Sequence changes in a minibinder against 2-amino-4-hydroxy-6-hydroxymethyldihydropteridine pyrophosphokinase

Target pyrophosphokinase: MNKAYLLTGGNLGNRSDNLLTAYNYIKQYCGEIVRKSSIYETAAWGLENQPDFYNQVLLINTELKAHKLIETLLRIENIMGRERAVKMGPRTIDIDILFFNNDIINEPNLIVPHPRMHQRRFVLMPLAEIAPDFVHPVFNKSVAQLLEECADTLNVYKIDSNN

Starting binder: MIPYLSFEIAKDKDGKILLILQDFKGNPEFIYDEENDKFKDPQIGKLYTLEEIAKIFNYTKEDLEELKKEFKEIKEEAKKQ

A model of the two together, with the target as the first chain:
């Protein structure tokens, strides 16, 4: 049995419904959802005038190994339709692996822990809500410490209660 | 080792040519910022050199040299657009 922290996010269509749909597909195909964060809203910095992103972090228990997990998550993204009118445009759903156990994986289609997570408040805020004391295996710092040290100043707002 | 990142020429909604560095799924990770000769993270606005990007993604020195070569080639291709 493996533990994984996943980030779900998107800014196309009904964002809350898309996160809920992803949650249900993950529960169906990946394993038991042990915890979920609140949903957080943040600005899209890419092309101008995009809708804000919703992001949520999930903790799951899974029988899948990391490579099978990423394959399954890509299938979920495809089922939900990875549609963009413009390369840098709004996205229906992205599902990223933040942590897989305490593993350090460094392969072309799978880098774990996620290589950018420590620089992004929209990741660290929801992650710190449910796993503030988890220690990042590369930096040897807790998620709470990473959030405190994060230089990203983009506003990130909690938009629902996990309770 | 197959690199996680690759270069792509894209257009924004106004038809402006963008040089992007995308992940294996085709998601843009960085956009080339010609004024600063650096790569911008479109999600947080921070600028990086290719050397900094290579370090973030655990590229070997050889992989970084290939990435620089690809960058030079795609810049020339973009000028023809």
């Amino acid at each position: 049995m493996n533990k994984a922290y996943l980030l779900t996010g998107g800014n196309l269509g009904n964002r809350s419904d898309n996160l809920l749909t992803a949650y249900n597909y993950i529960k169906q195909y990946c394993g038991e959802i042990v915890r979920k964060s609140s949903i957080y809203e943040t600005a899209a910095w890419g092309l101008e005038n995009q809708p804000d992103f919703y992001n949520q972090v999930l903790l799951i228990n899974t029988e899948l190994k990391a490579h099978k997990l990423i394959e399954t998550l890509l299938r979920i993204e495809n089922i939900m339709g990875r549609e963009r009118a413009v390369k840098m445009g709004p996205r229906t759903i992205d599902i990223d692996i933040l942590f897989f156990n305490n593993d350090i994986i460094n392969e072309p289609n799978l880098i774990v822990p996620h290589p950018r997570m420590h620089q992004r408040r929209f990741v660290l805020m929801p992650l710190a809500e449910i796993a503030p004391d988890f220690v990042h295996p590369v930096f040897n710092k807790s998620v709470a410490q990473l959030l405190e040290e994060c230089a990203d100043t983009l506003n990130v707002y909690k938009i629902d209660s996990n309770n | 080792m197959i690199p996680y990142l690759s270069f792509e020429i894209a257009k924004d909604k106004d038809g402006k040519i963008l040089l992007i560095l995308q992940d294996f799924k085709g998601n843009p990770e960085f956009i080339y910022d010609e004024e600063n000769d650096k790569f911008k993270d479109p999600q947080i606005g921070k600028l990086y050199t290719l050397e900094e990007i290579a370090k973030i993604f655990n590229y070997t020195k050889e992989d970084l040299e290939e990435l620089k070569k690809e960058f030079k080639e795609i810049k020339e291709e973009a000028k023809k657009q």

All structures and effects described here are computed, and none comes from measurement.

Design 1. Our model estimates that the binder changes Lys25→Arg, Ile44→Asn and Ile56→Lys together greatly diminish binding. In the starting binder, loop residue Lys25 lies against target Leu74 and forms salt bridges with target Glu77 and Asp96. Ile44, in another loop, meets target Asp152, and helical Ile56 meets target Pro115. The variant cannot be placed reliably on the target, and the loss cannot be assigned to any one change.

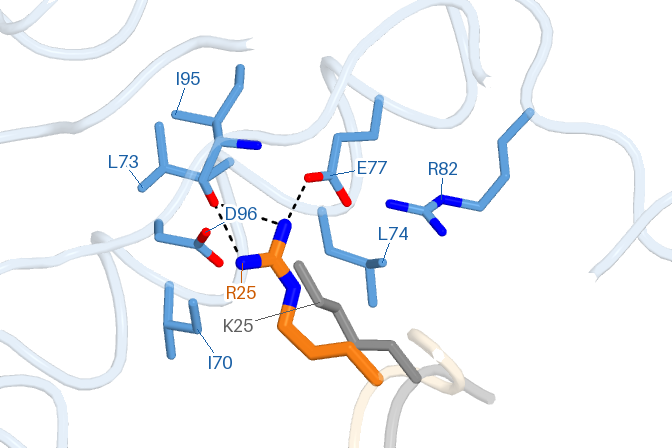
Lys25→Arg near target Leu74, Glu77 and Asp96, with the old side chain gray, the new one orange and target residues blue. These views use one predicted model apiece and draw its polar contacts as dashes; some don't hold up in repeat predictions, and the text doesn't count them.

Design 2. According to the prediction, Ala10→Ser, Ile44→Leu and Ile56→Lys make the binder worse at holding the target. Ala10, on the first strand, originally rests against target Lys87, while the isoleucines contact target Asp152 and Pro115. The new contacts are uncertain. Lys56 recurs from design 1 and may suit the nonpolar proline poorly, but it is not tested alone.

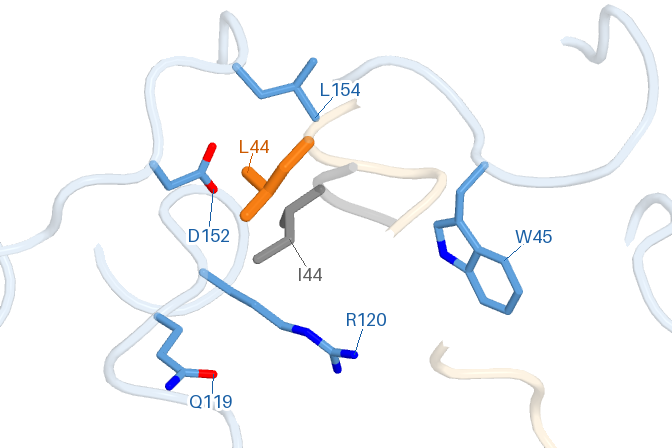
Ile44→Leu near target Arg120, Asp152 and Leu154.

Design 3. Asp12→Ile, when placed in the best design so far, is predicted to leave binding about where it was. Binder Asp12, on the first strand, grazes target Leu47 and Val86, and isoleucine only brushes target Glu48 and Lys87. Although binder Leu18 gains contact with target Leu47, position 12 appears peripheral, and the starting sequence is kept.

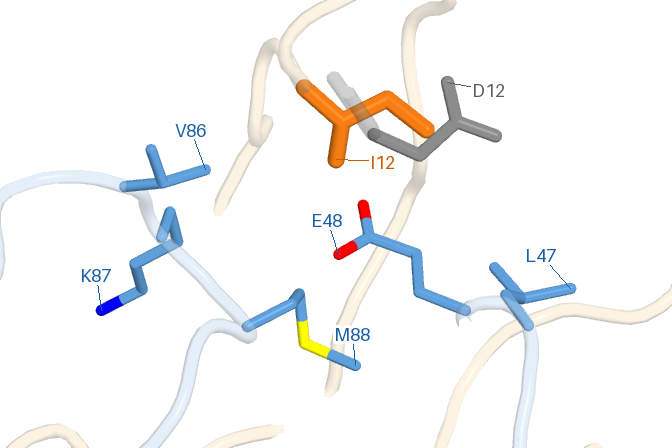
Asp12→Ile near target Leu47, Glu48, Val86 and Lys87.

Design 4. Our model estimates that Ala10→Trp with Gln22→Trp diminishes binding. Both original strand residues engage target Lys87, alanine through packing and glutamine through a hydrogen bond. Bulky indole rings may crowd this lysine, although the variant yields no dependable arrangement in which to check that.

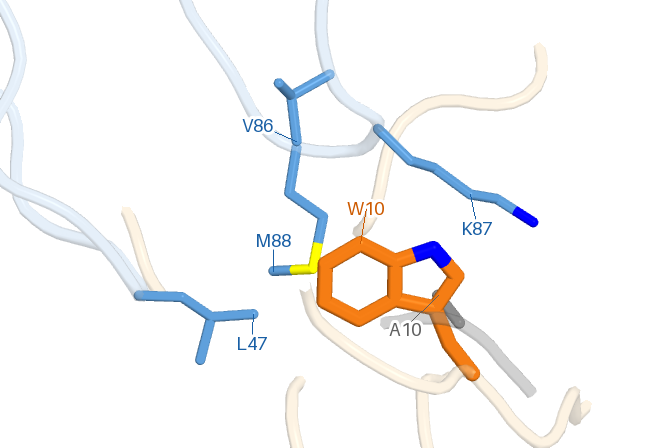
Ala10→Trp near target Val86, Lys87 and Met88.

Design 5. According to the prediction, Lys25→Leu makes the binder far worse at holding the target. Leucine could offer a nonpolar surface to target Leu74, but it cannot replace the salt bridges to target Glu77 and Asp96, and no well-defined complex emerges. The positive charge probably matters. Arginine's showing in design 1 hints that shape matters too, though other changes accompany it there.

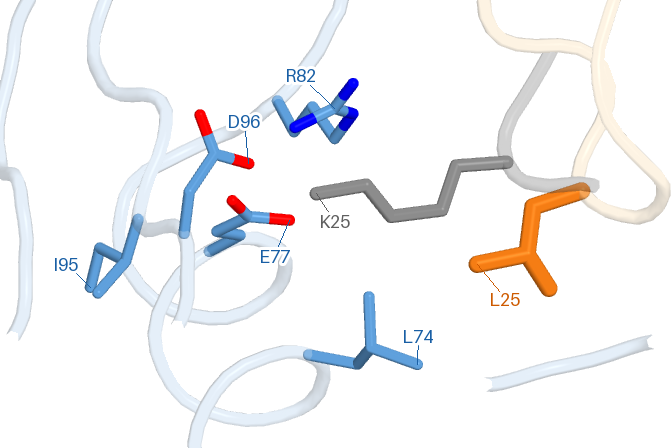
Lys25→Leu near target Leu74, Glu77 and Asp96.

Design 6. Introducing Asn58→Ser into the best design so far leaves predicted binding essentially unchanged. The binder's loop asparagine lies against target Asn106 and hydrogen bonds to it, whereas the shorter serine scarcely reaches it. This bond seems to contribute little, perhaps because water can substitute for it. The change is not retained.

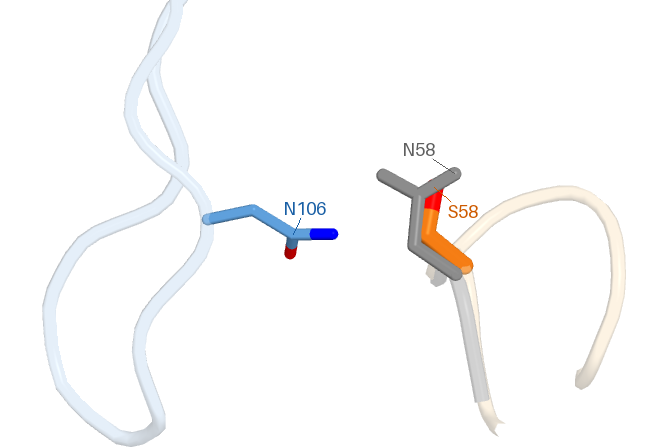
Asn58→Ser beside target Asn106.

Design 7. Our model estimates that Glu29→His with Ile31→Tyr weakens binding. On the binder's third strand, Glu29 pairs with target Arg116 and Arg120, and Ile31 sits against target Met88. Histidine removes the negative charge, while tyrosine puts a larger, more polar group at a nonpolar contact. Either could be responsible, and the variant's placement is unresolved.

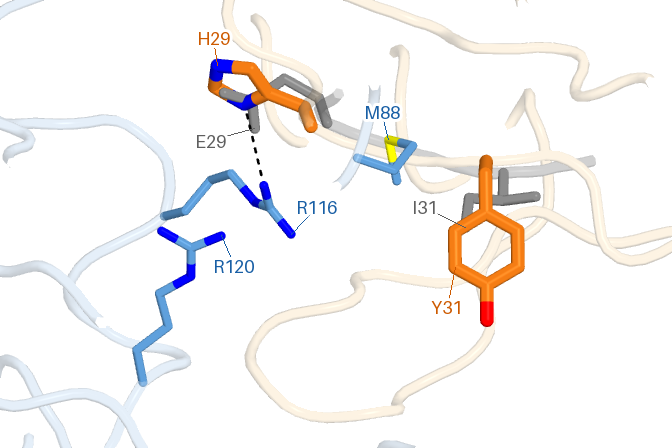
Glu29→His and Ile31→Tyr near target Met88, Arg116 and Arg120.

Design 8. According to the prediction, Asp41→Trp leaves the binder much less able to hold the target. Asp41, on its fourth strand, nestles against target Arg116 and forms salt bridges with both that residue and target Arg120. With tryptophan, the model finds no trustworthy binding position. Lost charge pairing is a likely cause, though added bulk may contribute.

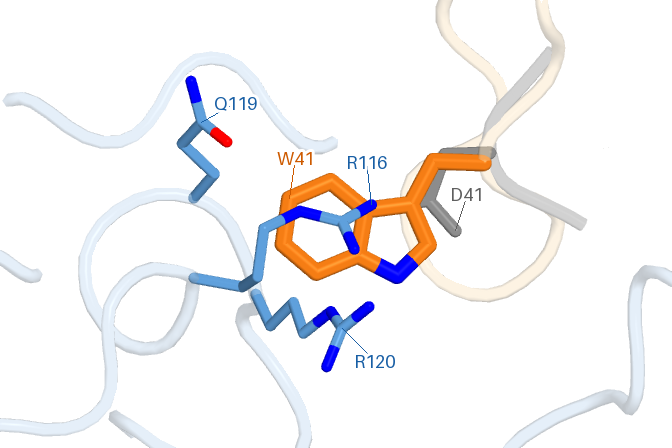
Asp41→Trp, overlaid on the earlier design's pose, near target Arg116, Gln119 and Arg120.

Design 9. Ile20→Asp, when placed in the best design so far, shifts predicted binding unfavorably. Ile20, on the binder's second strand, leans on target Lys87. Aspartate might in principle pair with lysine, but the resulting complex is too uncertain to show contacts. A carboxylate may be costly to bury beside the lysine's hydrocarbon stem and neighboring target Met88.

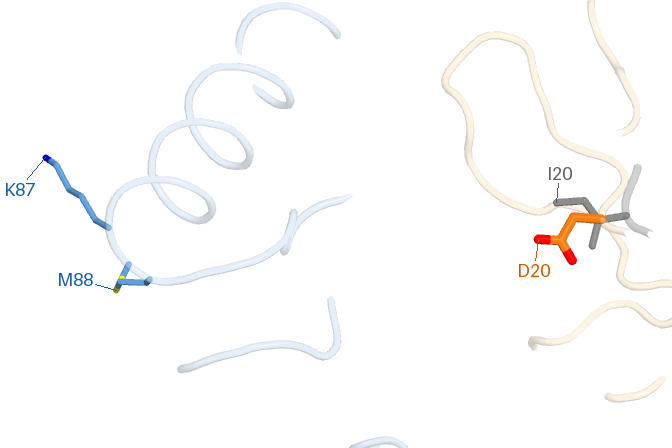
Ile20→Asp near target Lys87 and Met88.

Design 10. Our model estimates that Asn27→Ile does not appreciably change binding. Binder loop residue Asn27 hydrogen bonds to target Arg82 and Arg84, while isoleucine makes only glancing contact with these and target Asp94. Those hydrogen bonds appear dispensable, but the change brings no advantage and is set aside.

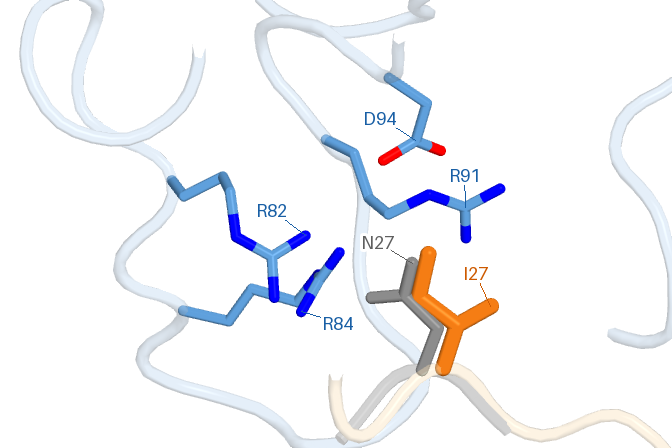
Asn27→Ile near target Arg82, Arg84 and Asp94.

Design 11. According to the prediction, Gln22→Tyr, Phe24→His and Gly45→Ser loosen the binder's hold on the target. Beforehand, Gln22 hydrogen bonds to target Lys87, loop residue Phe24 contacts target Leu74 and Asn109, and Gly45 on the fifth strand skims target Trp45. The new geometry is unclear. Losing Gln22, as in design 4, or making position 24 more polar could each be detrimental.

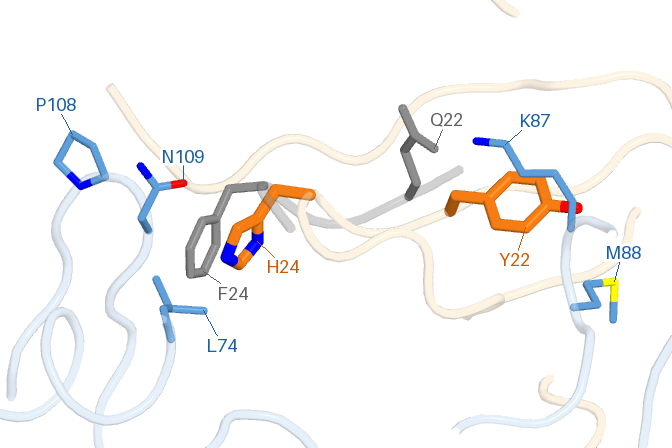
Phe24→His and Gln22→Tyr near target Leu74, Lys87 and Asn109.

Design 12. Placed in the best design so far, Pro3→Asp, Leu18→Met and Phe57→Asp shift computed binding unfavorably. Binder position 3 loses a faint contact with target Pro108, and position 18 stays marginal to target Met88. On the binder helix, Phe57 gives up packing against target Ile111, Pro115 and Arg116, and Asp57 forms a salt bridge with that arginine. Binder Asp41 loses its own bridge to it, suggesting that a useful ring is sacrificed merely to exchange one ion pair for another.

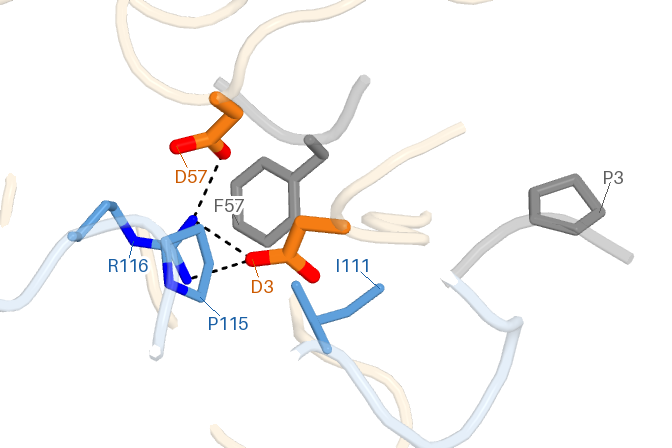
Phe57→Asp and Pro3→Asp, shown with target Ile111, Pro115 and Arg116.

Design 13. Our model estimates that Ile20→Val has little effect on binding. The smaller side chain no longer keeps contact with target Lys87, and binder Phe57 slips from target Ile111. Since the Ile20 contact seems expendable, the penalty in design 9 more likely reflects the introduced charge. The starting sequence remains the best design so far.

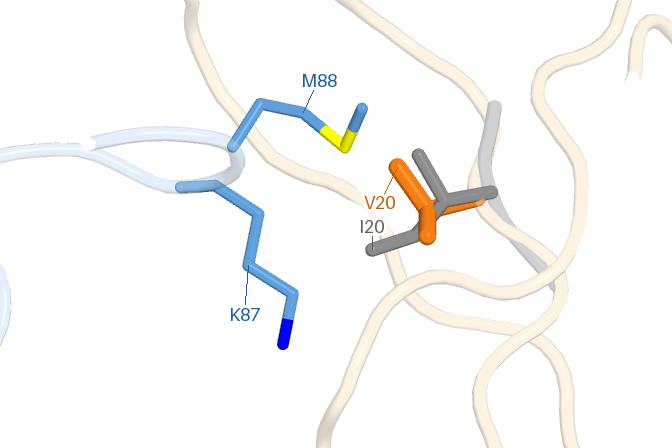
Ile20→Val near target Lys87 and Met88.

Design 14. According to the prediction, Phe57→Tyr makes the binder better at holding the target. The ring still covers target Ile111 and Pro115, and the residue now hydrogen bonds to target Arg116, although binder Asn58 loses its packing with target Asn106. Unlike aspartate, tyrosine adds a polar partner for the arginine while preserving nonpolar contact, which plausibly explains the gain. This becomes the best design so far.

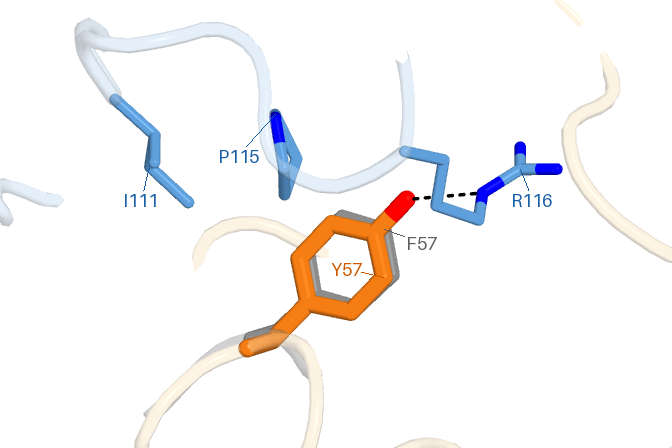
Phe57→Tyr near target Ile111, Pro115 and Arg116.

Design 15. Met1→Lys and Glu8→Asp, when added to the best design so far, shift predicted binding favorably. Neither original residue has a persistent target contact in design 14. Lys1 at the binder's tip now grazes target Pro108, and Asp8 on its first strand forms a salt bridge with target Lys87. The shorter acid may position its charge better, but its contribution is not isolated. Both changes are carried forward.

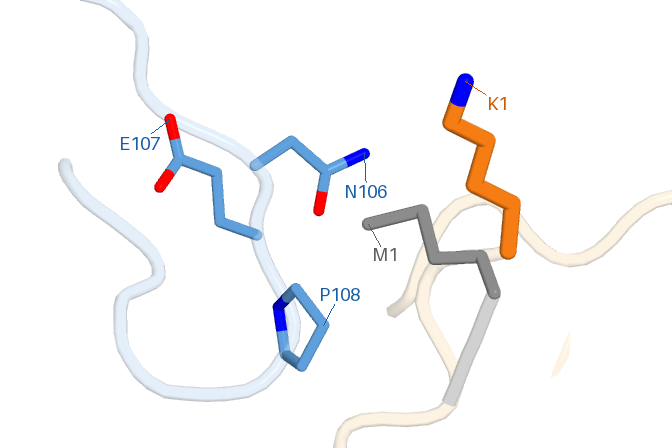
Met1→Lys near target Asn106, Glu107 and Pro108.

Design 16. Our model estimates that Phe30→Gln, Pro42→Leu and Asn58→His together leave binding much as in design 15. In the binder's loops, Leu42 adds target Trp45 to proline's contact with target Met88, and His58 settles against target Asn106. However, strand residue Gln30 largely loses the ring's contact with target Arg116, and binder Asp41 loses its bridge to target Arg120. Gains and losses may cancel, and these changes are not kept.

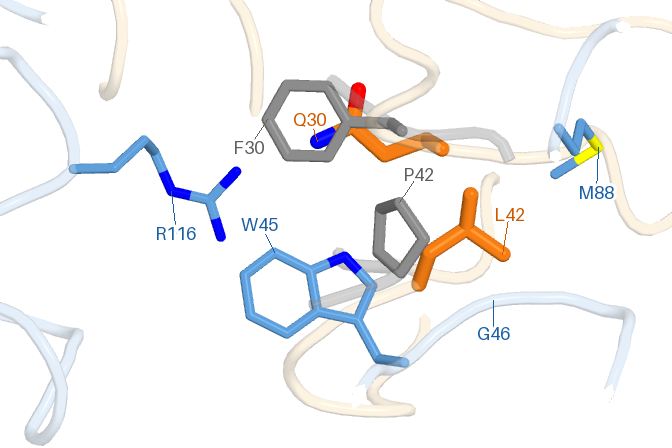
Pro42→Leu and Phe30→Gln near target Trp45, Met88 and Arg116.

Design 17. According to the prediction, Ile2→Asn, Pro3→Leu and Gln43→Lys improve the binder's hold relative to design 15. Asn2 turns a slight contact with target Pro108 into close packing, and Leu3 now brushes the same proline. Binder loop residue Lys43 keeps glutamine's contact with target Phe122 and adds a salt bridge to target Asp94, despite the nearby positive charge of target Arg120. Binder Asn27 also gains a hydrogen bond to target Arg91. The benefit may be shared among the changes, and all are kept.

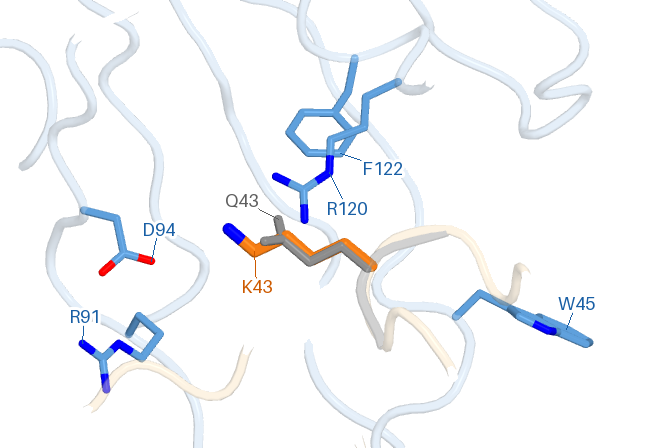
Gln43→Lys near target Asp94, Arg120 and Phe122.

Design 17 is the best overall and is predicted to bind far better than the starting sequence. It carries Met1→Lys, Ile2→Asn, Pro3→Leu, Glu8→Asp, Gln43→Lys and Phe57→Tyr.

Final binder: KNLYLSFDIAKDKDGKILLILQDFKGNPEFIYDEENDKFKDPKIGKLYTLEEIAKIYNYTKEDLEELKKEFKEIKEEAKKQ

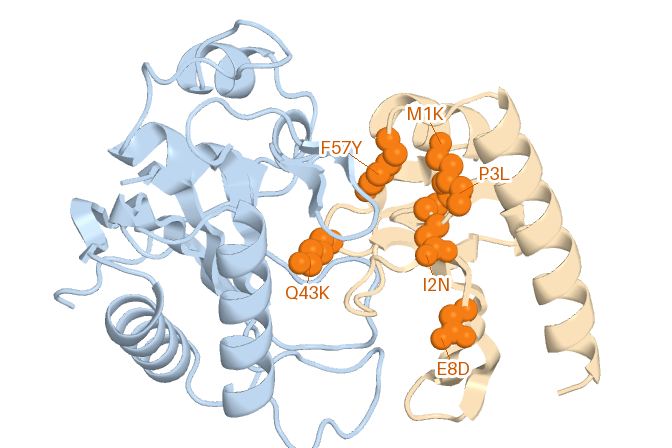
The final complex, with the target pale blue, the binder pale orange and side chains that differ from the start as orange spheres.

The predictions favor a binder that matches the target's charged patches. Binder position 25 calls for lysine facing target Glu77, and position 41 for a small acid facing target Arg116 and Arg120, probably supported by binder Glu29. At position 57 they favor tyrosine, which combines a ring against target Ile111 and Pro115 with a hydrogen bond to target Arg116. Near target Lys87 and Met88, binder position 20 accepts either isoleucine or valine.

Evidence from combined changes more tentatively favors a small residue at binder position 10, glutamine at 22, lysine at 43 near target Asp94, and an amino terminus that reaches target Pro108. Binder Asp8 also arrives with a predicted gain, although its salt bridge is not evident in the final complex. Binder positions 12, 27 and 58 tolerate the substitutions tried. The predictions argue against replacing the charges at 25 or 41 with hydrophobic groups, placing an acid at 20 and, less certainly, crowding target Lys87 with large rings or trading the ring at 57 for a charge.